# Mutating an antibody against the butterfly protein Jg16357

Jg16357 is a protein from the speckled wood butterfly, Pararge aegeria. The sequence used here may be just one of its domains.

Target: METHPLNLAHQQHRRGEAYLKSKRYDEAIHCHNNAAELLLEAIKSTTSPVAVESITLQHSYHLKQKEFIKNKKEHYMRVKKAIDNMKIIQLEEGKSV

Starting antibody Fv: VH: DVQLKQSGPGLVQPSQSLSITCTVSGFSLTSYDVHWVRQSPGKGLEWLGVIWSGGNTDYNAAFISRLTISKDNSKSQVFFKMNSLQANDTGIYYCGRVGYIPGMDYWGQGTSVTVSS VL: DIQMTQTTSSLSASLGDRVTISCRASQDVKPLLNWYQQKPDGTVKLLIYYAKFLYSGVPSRFSGSGSGTDYSLTISNLEQEDIATYFCQQSRKLPWTFGGGTKLEIK

Modelled complex:
């Protein structure tokens, strides 16, 4: 009947991991953001201190993963820009790429 | 025992740079983020920026042109540098720890900064 | 940016009283809302996170409530050590933003 935010957050977690493995950084970031939002919804109705601690740790994990993936994306973009500039130089020398 | 100890000059001349070192103990900079806030009479508490456990940074847009936060994980030190200080930069500057709880759970003692005109 | 408002800048109360300090956000903070205590000597401590959960070591006479944009901190059974300024702060979005503070004096 009702969909539990924790179950939906775990689904988003698995999707995010799959997207990261495929180097689909924007999609992976989106999944971790969704998981974090679902965990905040779970916090609203949680009264158990043990459950709060568990959800808090999971929320923190997804925020850290978002920042980690943003850093990986930024590094990738810098490397790609450098390679594109080197490709212009190689075309002048007539080499295949 | 978690501690954040701040050092740096207390008096700064106008247009000079402010440098503060936040030396941490009782936790690892590879596991915790460090945020910087300041408190001034005119503006109260203002968030300035963060250095994430992974080494990335984010800055308040109002300060991004003149603020640099960096760290040395092996020395357990976080470095705060802000250029081109003006009189309205007078205040108390704090570093603070953020772990899995989304808030500064331990604060440094504060660095009082006076920018004389 | 999310603006945080504490309309009461100072508050005077007697030992043993119950006081409530209000905080309003310009948008939903879901409920990423913290309360801090700043002592007169400048020391700052985290009291409450997620609007309602006590940080470790904080006395149970402190409690938080609220949702959406409206939040409050309640201090019951006021003690001398509660002389401080109390700040709310949202951690929903960067830049993190703080309320203007409510100074509590005991008389």
């Amino acid at each position: 009947m009702e969909t539990h935010p924790l179950n939906l957050a775990h689904q988003q977690h698995r999707r995010g991991e799959a997207y990261l493995k495929s180097k689909r950084y924007d999609e992976a970031i989106h999944c971790h953001n969704n998981a974090a939002e679902l965990l905040l919804e779970a916090i609203k109705s949680t009264t158990s201190p043990v459950a709060v601690e568990s959800i808090t740790l999971q929320h923190s994990y997804h925020l850290k993963q978002k920042e980690f993936i943003k850093n990986k994306k930024e590094h990738y973009m810098r490397v790609k820009k450098a390679i594109d500039n080197m490709k212009i130089i190689q075309l002048e020398e007539g080499k295949s790429v | 025992d978690v501690q954040l100890k701040q050092s740096g000059p207390g008096l700064v001349q106008p247009s000079q740079s402010l440098s503060i070192t936040c030396t941490v103990s009782g936790f690892s900079l590879t596991s915790y983020d460090v945020h910087w806030v300041r408190q001034s009479p005119g503006k109260g508490l203002e968030w300035l920026g963060v250095i994430w456990s992974g080494g990335n940074t984010d800055y308040n847009a109002a300060f991004i042109s003149r603020l640099t936060i960096s760290k040395d994980n092996s020395k357990s030190q976080v470095f705060f540098k802000m250029n081109s200080l003006q009189a309205n930069d007078t205040g108390i500057y704090y570093c603070g720890r953020v772990g899995y709880i989304p808030g500064m759970d331990y604060w440094g003692q504060g660095t009082s900064v006076t920018v004389s005109s | 940016d999310i603006q945080m408002t504490q309309t009461t800048s100072s508050l005077s109360a007697s030992l043993g009283d119950r006081v409530t300090i209000s905080c309003r956000a310009s948008q939903d903070v879901k409920p990423l809302l913290n309360w801090y205590q700043q002592k007169p000597d400048g020391t700052v401590k985290l009291l409450i996170y997620y609007a309602k959960f006590l940080y470790s070591g904080v006395p149970s006479r402190f409690s938080g409530s609220g949702s959406g944009t409206d939040y409050s901190l309640t201090i019951s059974n006021l003690e001398q050590e509660d002389i401080a300024t109390y700040f709310c702060q949202q951690s929903r979005k960067l830049p993190w933003t703080f309320g203007g503070g409510t100074k509590l004096e005991i008389k």

The site is mostly helical. It runs from E37 through a largely hydrophobic patch (L40, I43, V52, T56, L57) to a polar stretch (S60, K64, E67, K70, N71). Target residues have no prefix, while H: and L: mark the antibody's heavy and light chains, each numbered sequentially.

All structures and outcomes here are computed, and none has been measured. Each design is built on and compared with the current lead, initially the starting antibody.

## 1. What does H:N56L do in CDR-H2?

Prediction: a large loss. The original asparagine rests against N71, and leucine removes its ability to make side-chain hydrogen bonds. That may matter, but the mutant has no reliable pose to examine.

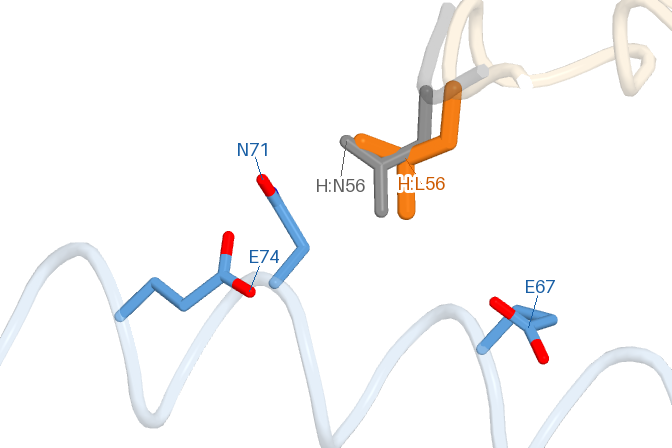
H:N56L near E67, N71 and E74, with the old side chain gray, the new one orange and target residues blue. In every panel, a dashed line is a polar contact in that particular model; a bond that most other predictions lack is treated as absent in the text.

## 2. How does H:I101P affect CDR-H3?

Prediction: affinity decreases sharply. The isoleucine only grazes T56, so its contacts hardly explain why no convincing pose emerges. Proline restricts the backbone and may distort the loop beside H:Y100.

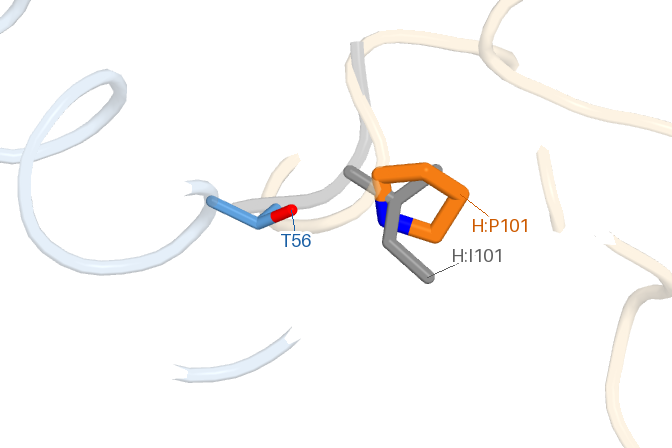
H:I101P near T56, laid onto the earlier pose.

## 3. What follows from L:K30G in CDR-L1?

Prediction: binding is improved. The lysine's salt bridge with E37 disappears, and glycine merely brushes K44. However, L:P31 now packs against L40 and I43, and L:Y50 gains a hydrogen bond to T56. A smaller, more flexible residue may let its neighbours settle onto the hydrophobic patch. This becomes the current lead.

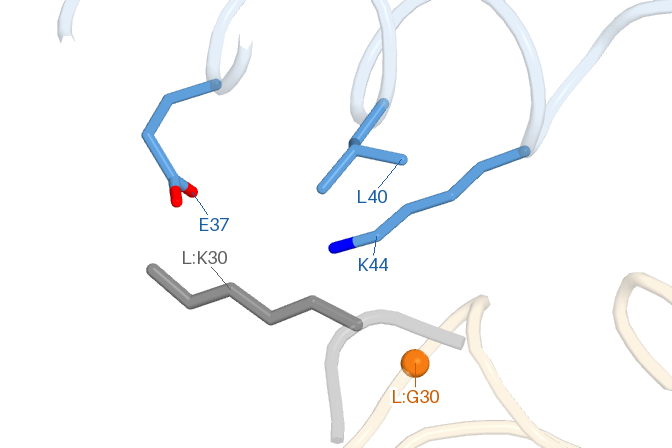
L:K30G with E37, L40 and K44.

## 4. How does L:L32M + L:F53Y + L:R92F fare?

Prediction: far inferior by the score. In the lead, L:L32 lies against L40, L:F53 against V52, and L:R92 forms a salt bridge with E37. The mutations alter both hydrophobic side chains and remove that charge. With no dependable pose, their effects cannot be separated.

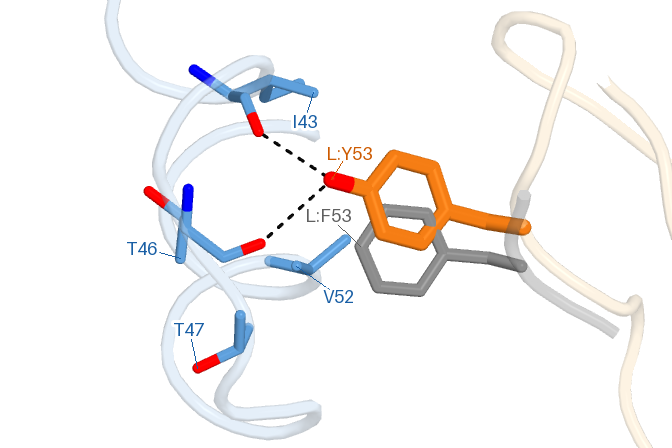
L:F53Y with I43, T46, T47 and V52.

## 5. What about H:Y100K + L:P31L + L:R92Y?

Prediction: binding is greatly reduced. The lead's H:Y100 hydrogen-bonds to E53 and covers T56 and L57, while L:P31 sits against L40, I43 and K44. Both rings go, along with the arginine that pairs with E37. Any of these changes could explain why the model finds no trustworthy pose.

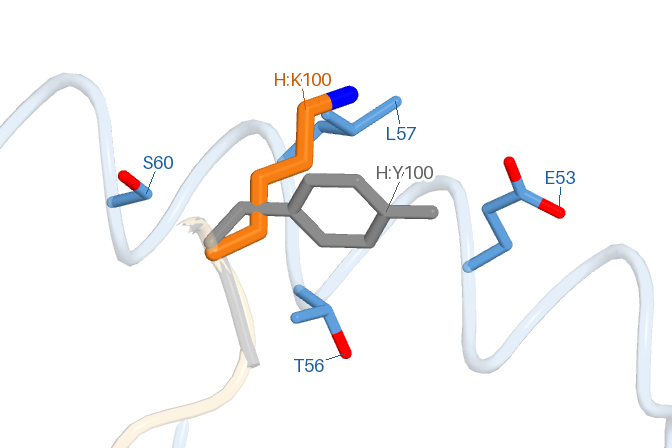
H:Y100K near E53, T56, L57 and S60, laid onto the earlier pose.

## 6. What comes of H:D33S + H:N56L + H:Y100H?

Prediction: a gain. H:L56 trades the asparagine's hydrogen bond to N71 for packing against E67, K70 and N71, whose side-chain carbons can accommodate a leucine. Its backbone and that of H:G54 gain hydrogen bonds to E67.

H:H100 keeps the L57 contact and hydrogen-bonds to S60 instead of E53. H:33 has no stable contact in either design, and L:K52 loses a hydrogen bond to the T46 backbone.

H:N56L alone gave a large predicted loss in design 1, so its effect appears to depend on context. No single mutation can take the credit, and all three join L:K30G in the current lead.

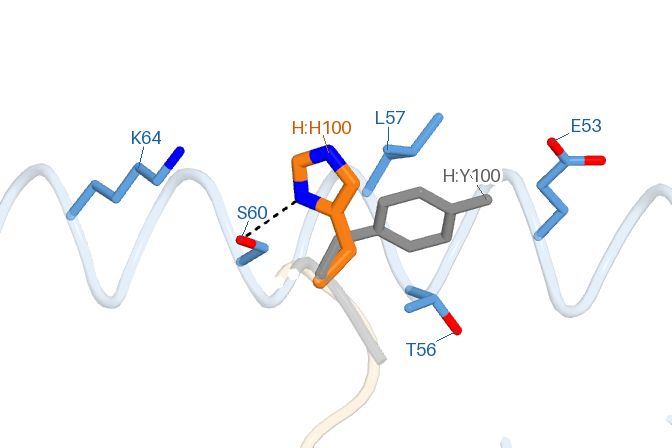
H:Y100H with E53, T56, L57, S60 and K64.

## 7. How does CDR-H2 respond to H:S53D + H:G54A + H:L56I?

Prediction: affinity decreases. The aspartate gains a salt bridge with K64, but the isoleucine retains only the N71 contact. Backbone hydrogen bonds from H:54 through H:56 to E67 vanish, as does the one from H:S31 to K64. H:D58 also sits near the like-charged E67. The new salt bridge apparently cannot offset the poorer fit.

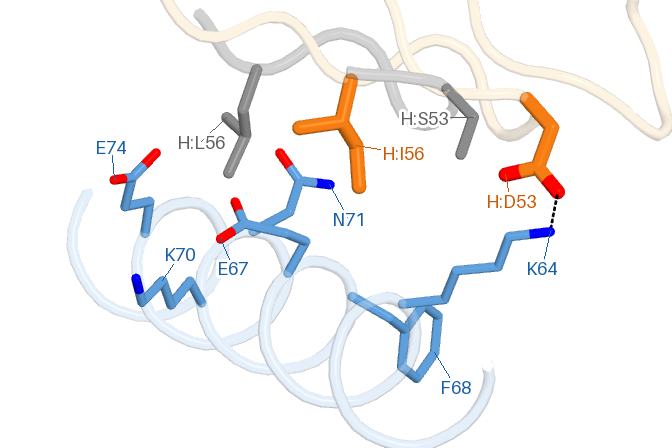
H:L56I and H:S53D with K64, E67, F68, K70, N71 and E74.

## 8. What is the effect of H:G55N + H:I101D + L:R92L?

Prediction: a steep loss. The mutations replace a glycine whose backbone bonds to E67, put a charge near T56 and remove the salt bridge with E37. No reliable pose remains to show which matters most.

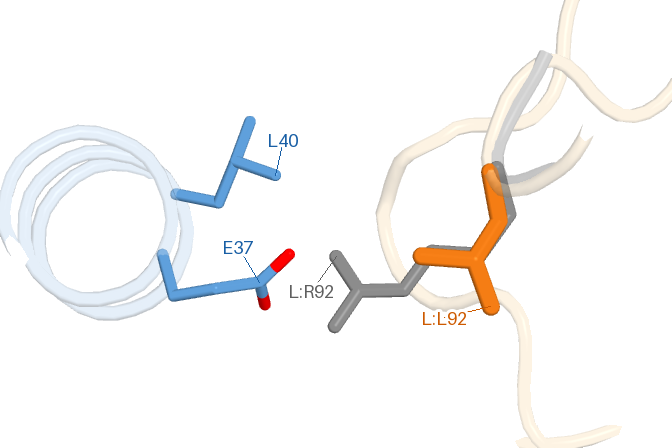
L:R92L near E37 and L40, laid onto the earlier pose.

## 9. What happens with L:P31A in CDR-L1?

Prediction: binding is much weaker. Proline fits against L40, I43 and K44, whereas the alanine mutant yields no credible pose. The ring probably supplies both packing surface and a fixed loop shape.

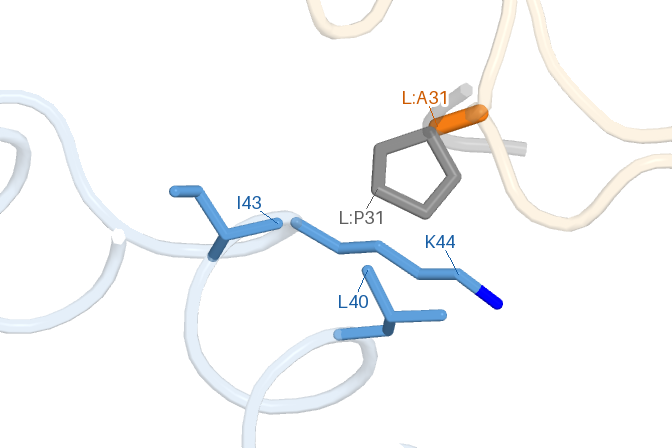
L:P31A with L40, I43 and K44.

## 10. What does H:H100R change in CDR-H3?

Prediction: binding is essentially unchanged. Arginine still packs against L57 and S60 but lacks the hydrogen bond to S60. Elsewhere, L:K52 regains its bond to T46 and L:F53 meets T47. These changes may balance out, and the lead keeps its histidine.

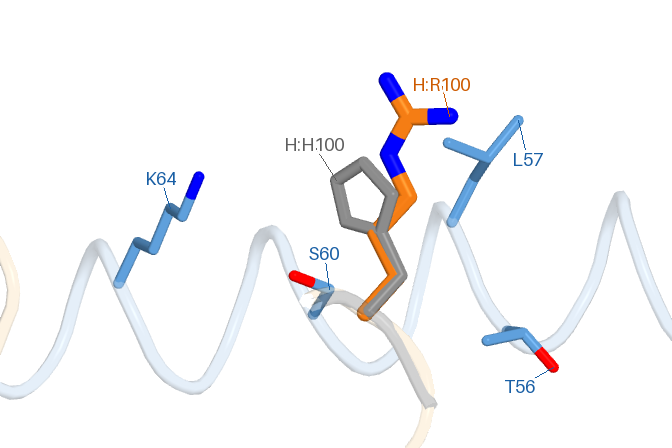
H:H100R with T56, L57, S60 and K64.

## 11. How does L:P31K fare in CDR-L1?

Prediction: affinity drops steeply. The antibody adopts a different pose, where the lysine has no lasting contact. A flexible, charged side chain seems a poor match for L40 and I43. Together with the alanine result, this suggests a need for proline's particular shape.

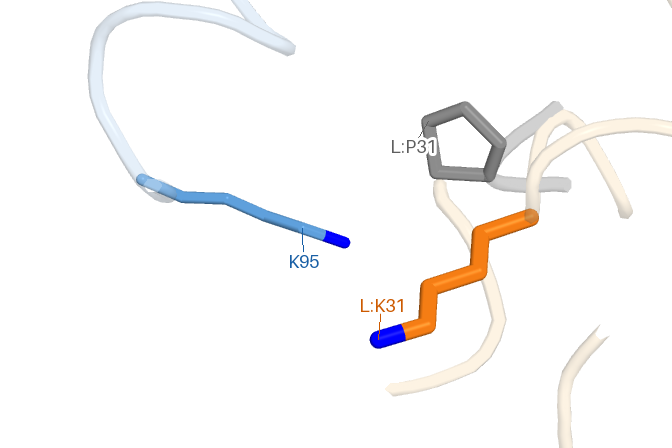
L:P31K with K95, showing the old binder laid onto the new pose.

## 12. What does H:S31G do in CDR-H1?

Prediction: about level by the score. The hydrogen bond to K64 uses the backbone, so glycine makes it just as serine does. L:K52 again reaches T46. The serine side chain looks dispensable, but the lead stays as it is.

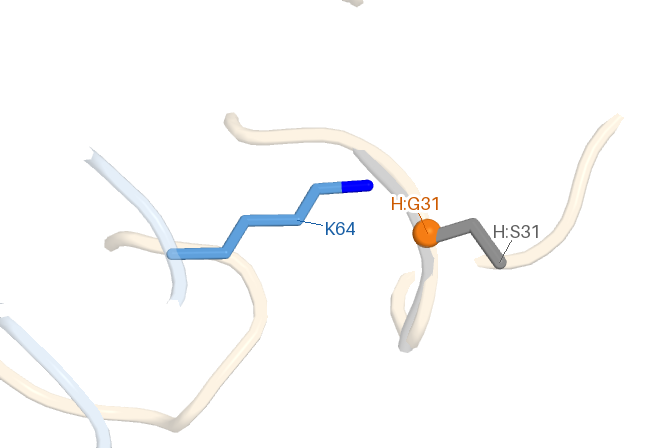
H:S31G with K64.

## 13. What results from H:S31D + H:S53L + L:Y50L?

Prediction: little change in affinity. H:D31 loses the bond to K64, and L:L50 keeps I43 but gives up the tyrosine's contacts with V52 and T56. Meanwhile, H:L53 packs against K64 and makes a backbone hydrogen bond to E67, H:H100 engages E53, and L:K52 bonds to T46. Gains plausibly cancel losses, and the lead is retained.

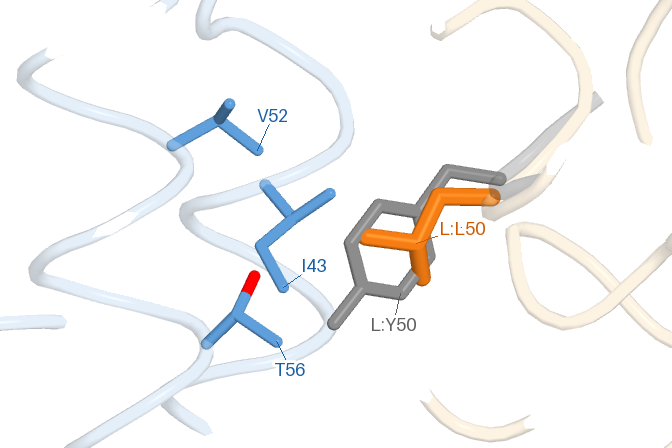
L:Y50L with I43, V52 and T56.

## 14. How does H:G55P affect CDR-H2?

Prediction: binding is roughly unchanged. Proline has no backbone NH to donate, and both H:55 and H:56 lose their hydrogen bonds to E67. New packing of the ring against N71 may compensate. The lead keeps its glycine.

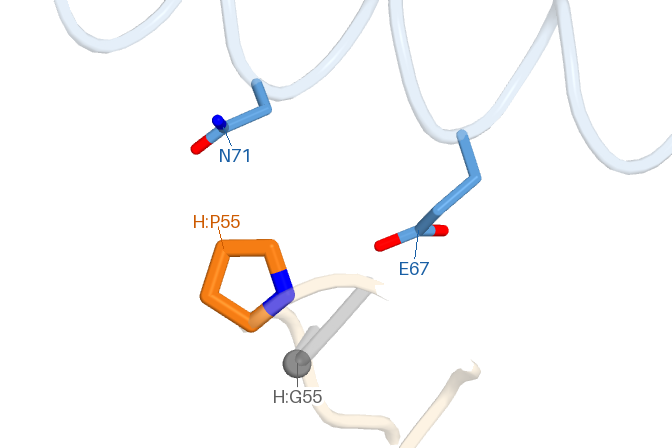
H:G55P with E67 and N71.

## 15. What about H:S53R + H:L56N + L:R92Y?

Prediction: far inferior to the lead. Arginine introduces a positive charge near K64, asparagine replaces the leucine lying across E67, K70 and N71, and tyrosine cannot form a salt bridge with E37. All are plausible costs, but there is no firm pose to distinguish them.

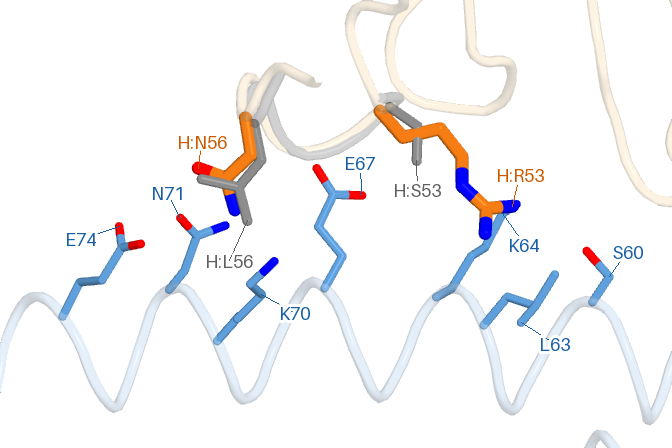
H:L56N and H:S53R near S60, L63, K64, E67, K70, N71 and E74, laid onto the earlier pose.

## 16. What follows from L:K52Y in CDR-L2?

Prediction: binding is reduced. The lysine only skims K44 and T46, and the tyrosine makes no consistent contact, yet the pose shifts. L:D28 pairs with K44, H:S53 bonds to E67 and H:L56 reaches E74, but the backbone bonds from H:54 through H:56 to E67 are lost. That distant loss may explain the outcome, and the mutation is dropped.

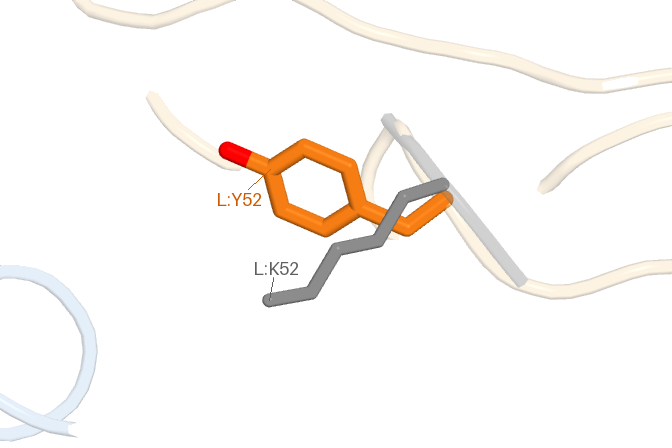
L:K52Y, with the old binder laid onto the new pose and no target residue close enough to draw.

## The resulting antibody

Design 6 is the best overall, carrying L:K30G + H:D33S + H:N56L + H:Y100H. Its predicted binding is far better than the starting antibody's, although the modelled interface is only moderately confident.

Final sequence: VH: DVQLKQSGPGLVQPSQSLSITCTVSGFSLTSYSVHWVRQSPGKGLEWLGVIWSGGLTDYNAAFISRLTISKDNSKSQVFFKMNSLQANDTGIYYCGRVGHIPGMDYWGQGTSVTVSS VL: DIQMTQTTSSLSASLGDRVTISCRASQDVGPLLNWYQQKPDGTVKLLIYYAKFLYSGVPSRFSGSGSGTDYSLTISNLEQEDIATYFCQQSRKLPWTFGGGTKLEIK

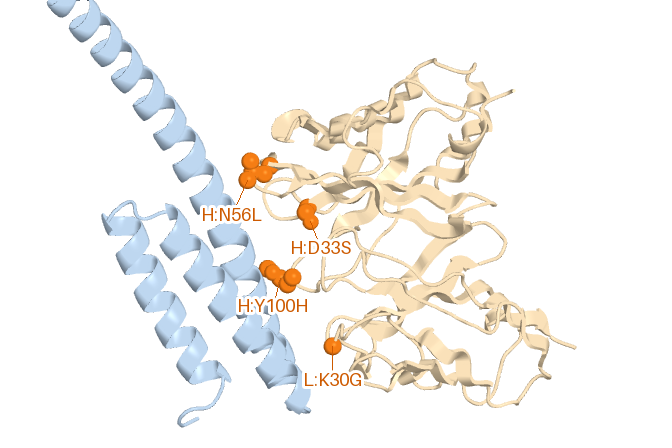
The whole complex, with the target pale blue, the binder pale orange and mutated side chains as orange spheres.

## What this target wants

On the light chain, the predictions favor glycine at L:30 and proline at L:31, against L40, I43 and K44. Nonpolar surfaces at L:L32, L:Y50 and L:F53 complete the cover of the hydrophobic patch. Arginine at L:92 looks worth keeping opposite E37: every design replacing it shows a large predicted loss, though none changes it alone.

On the heavy chain, they favor histidine or arginine at H:100 against L57 and S60. CDR-H2 should hold its backbone close to E67, with H:W52 packing alongside, glycine at H:54 and, in this background, leucine at H:56. H:31 tolerates serine or glycine, and H:55 glycine or proline.

The predictions argue against replacing L:P31, putting proline at H:101 or tyrosine at L:52, and adding a salt bridge at the expense of close packing and backbone hydrogen bonds.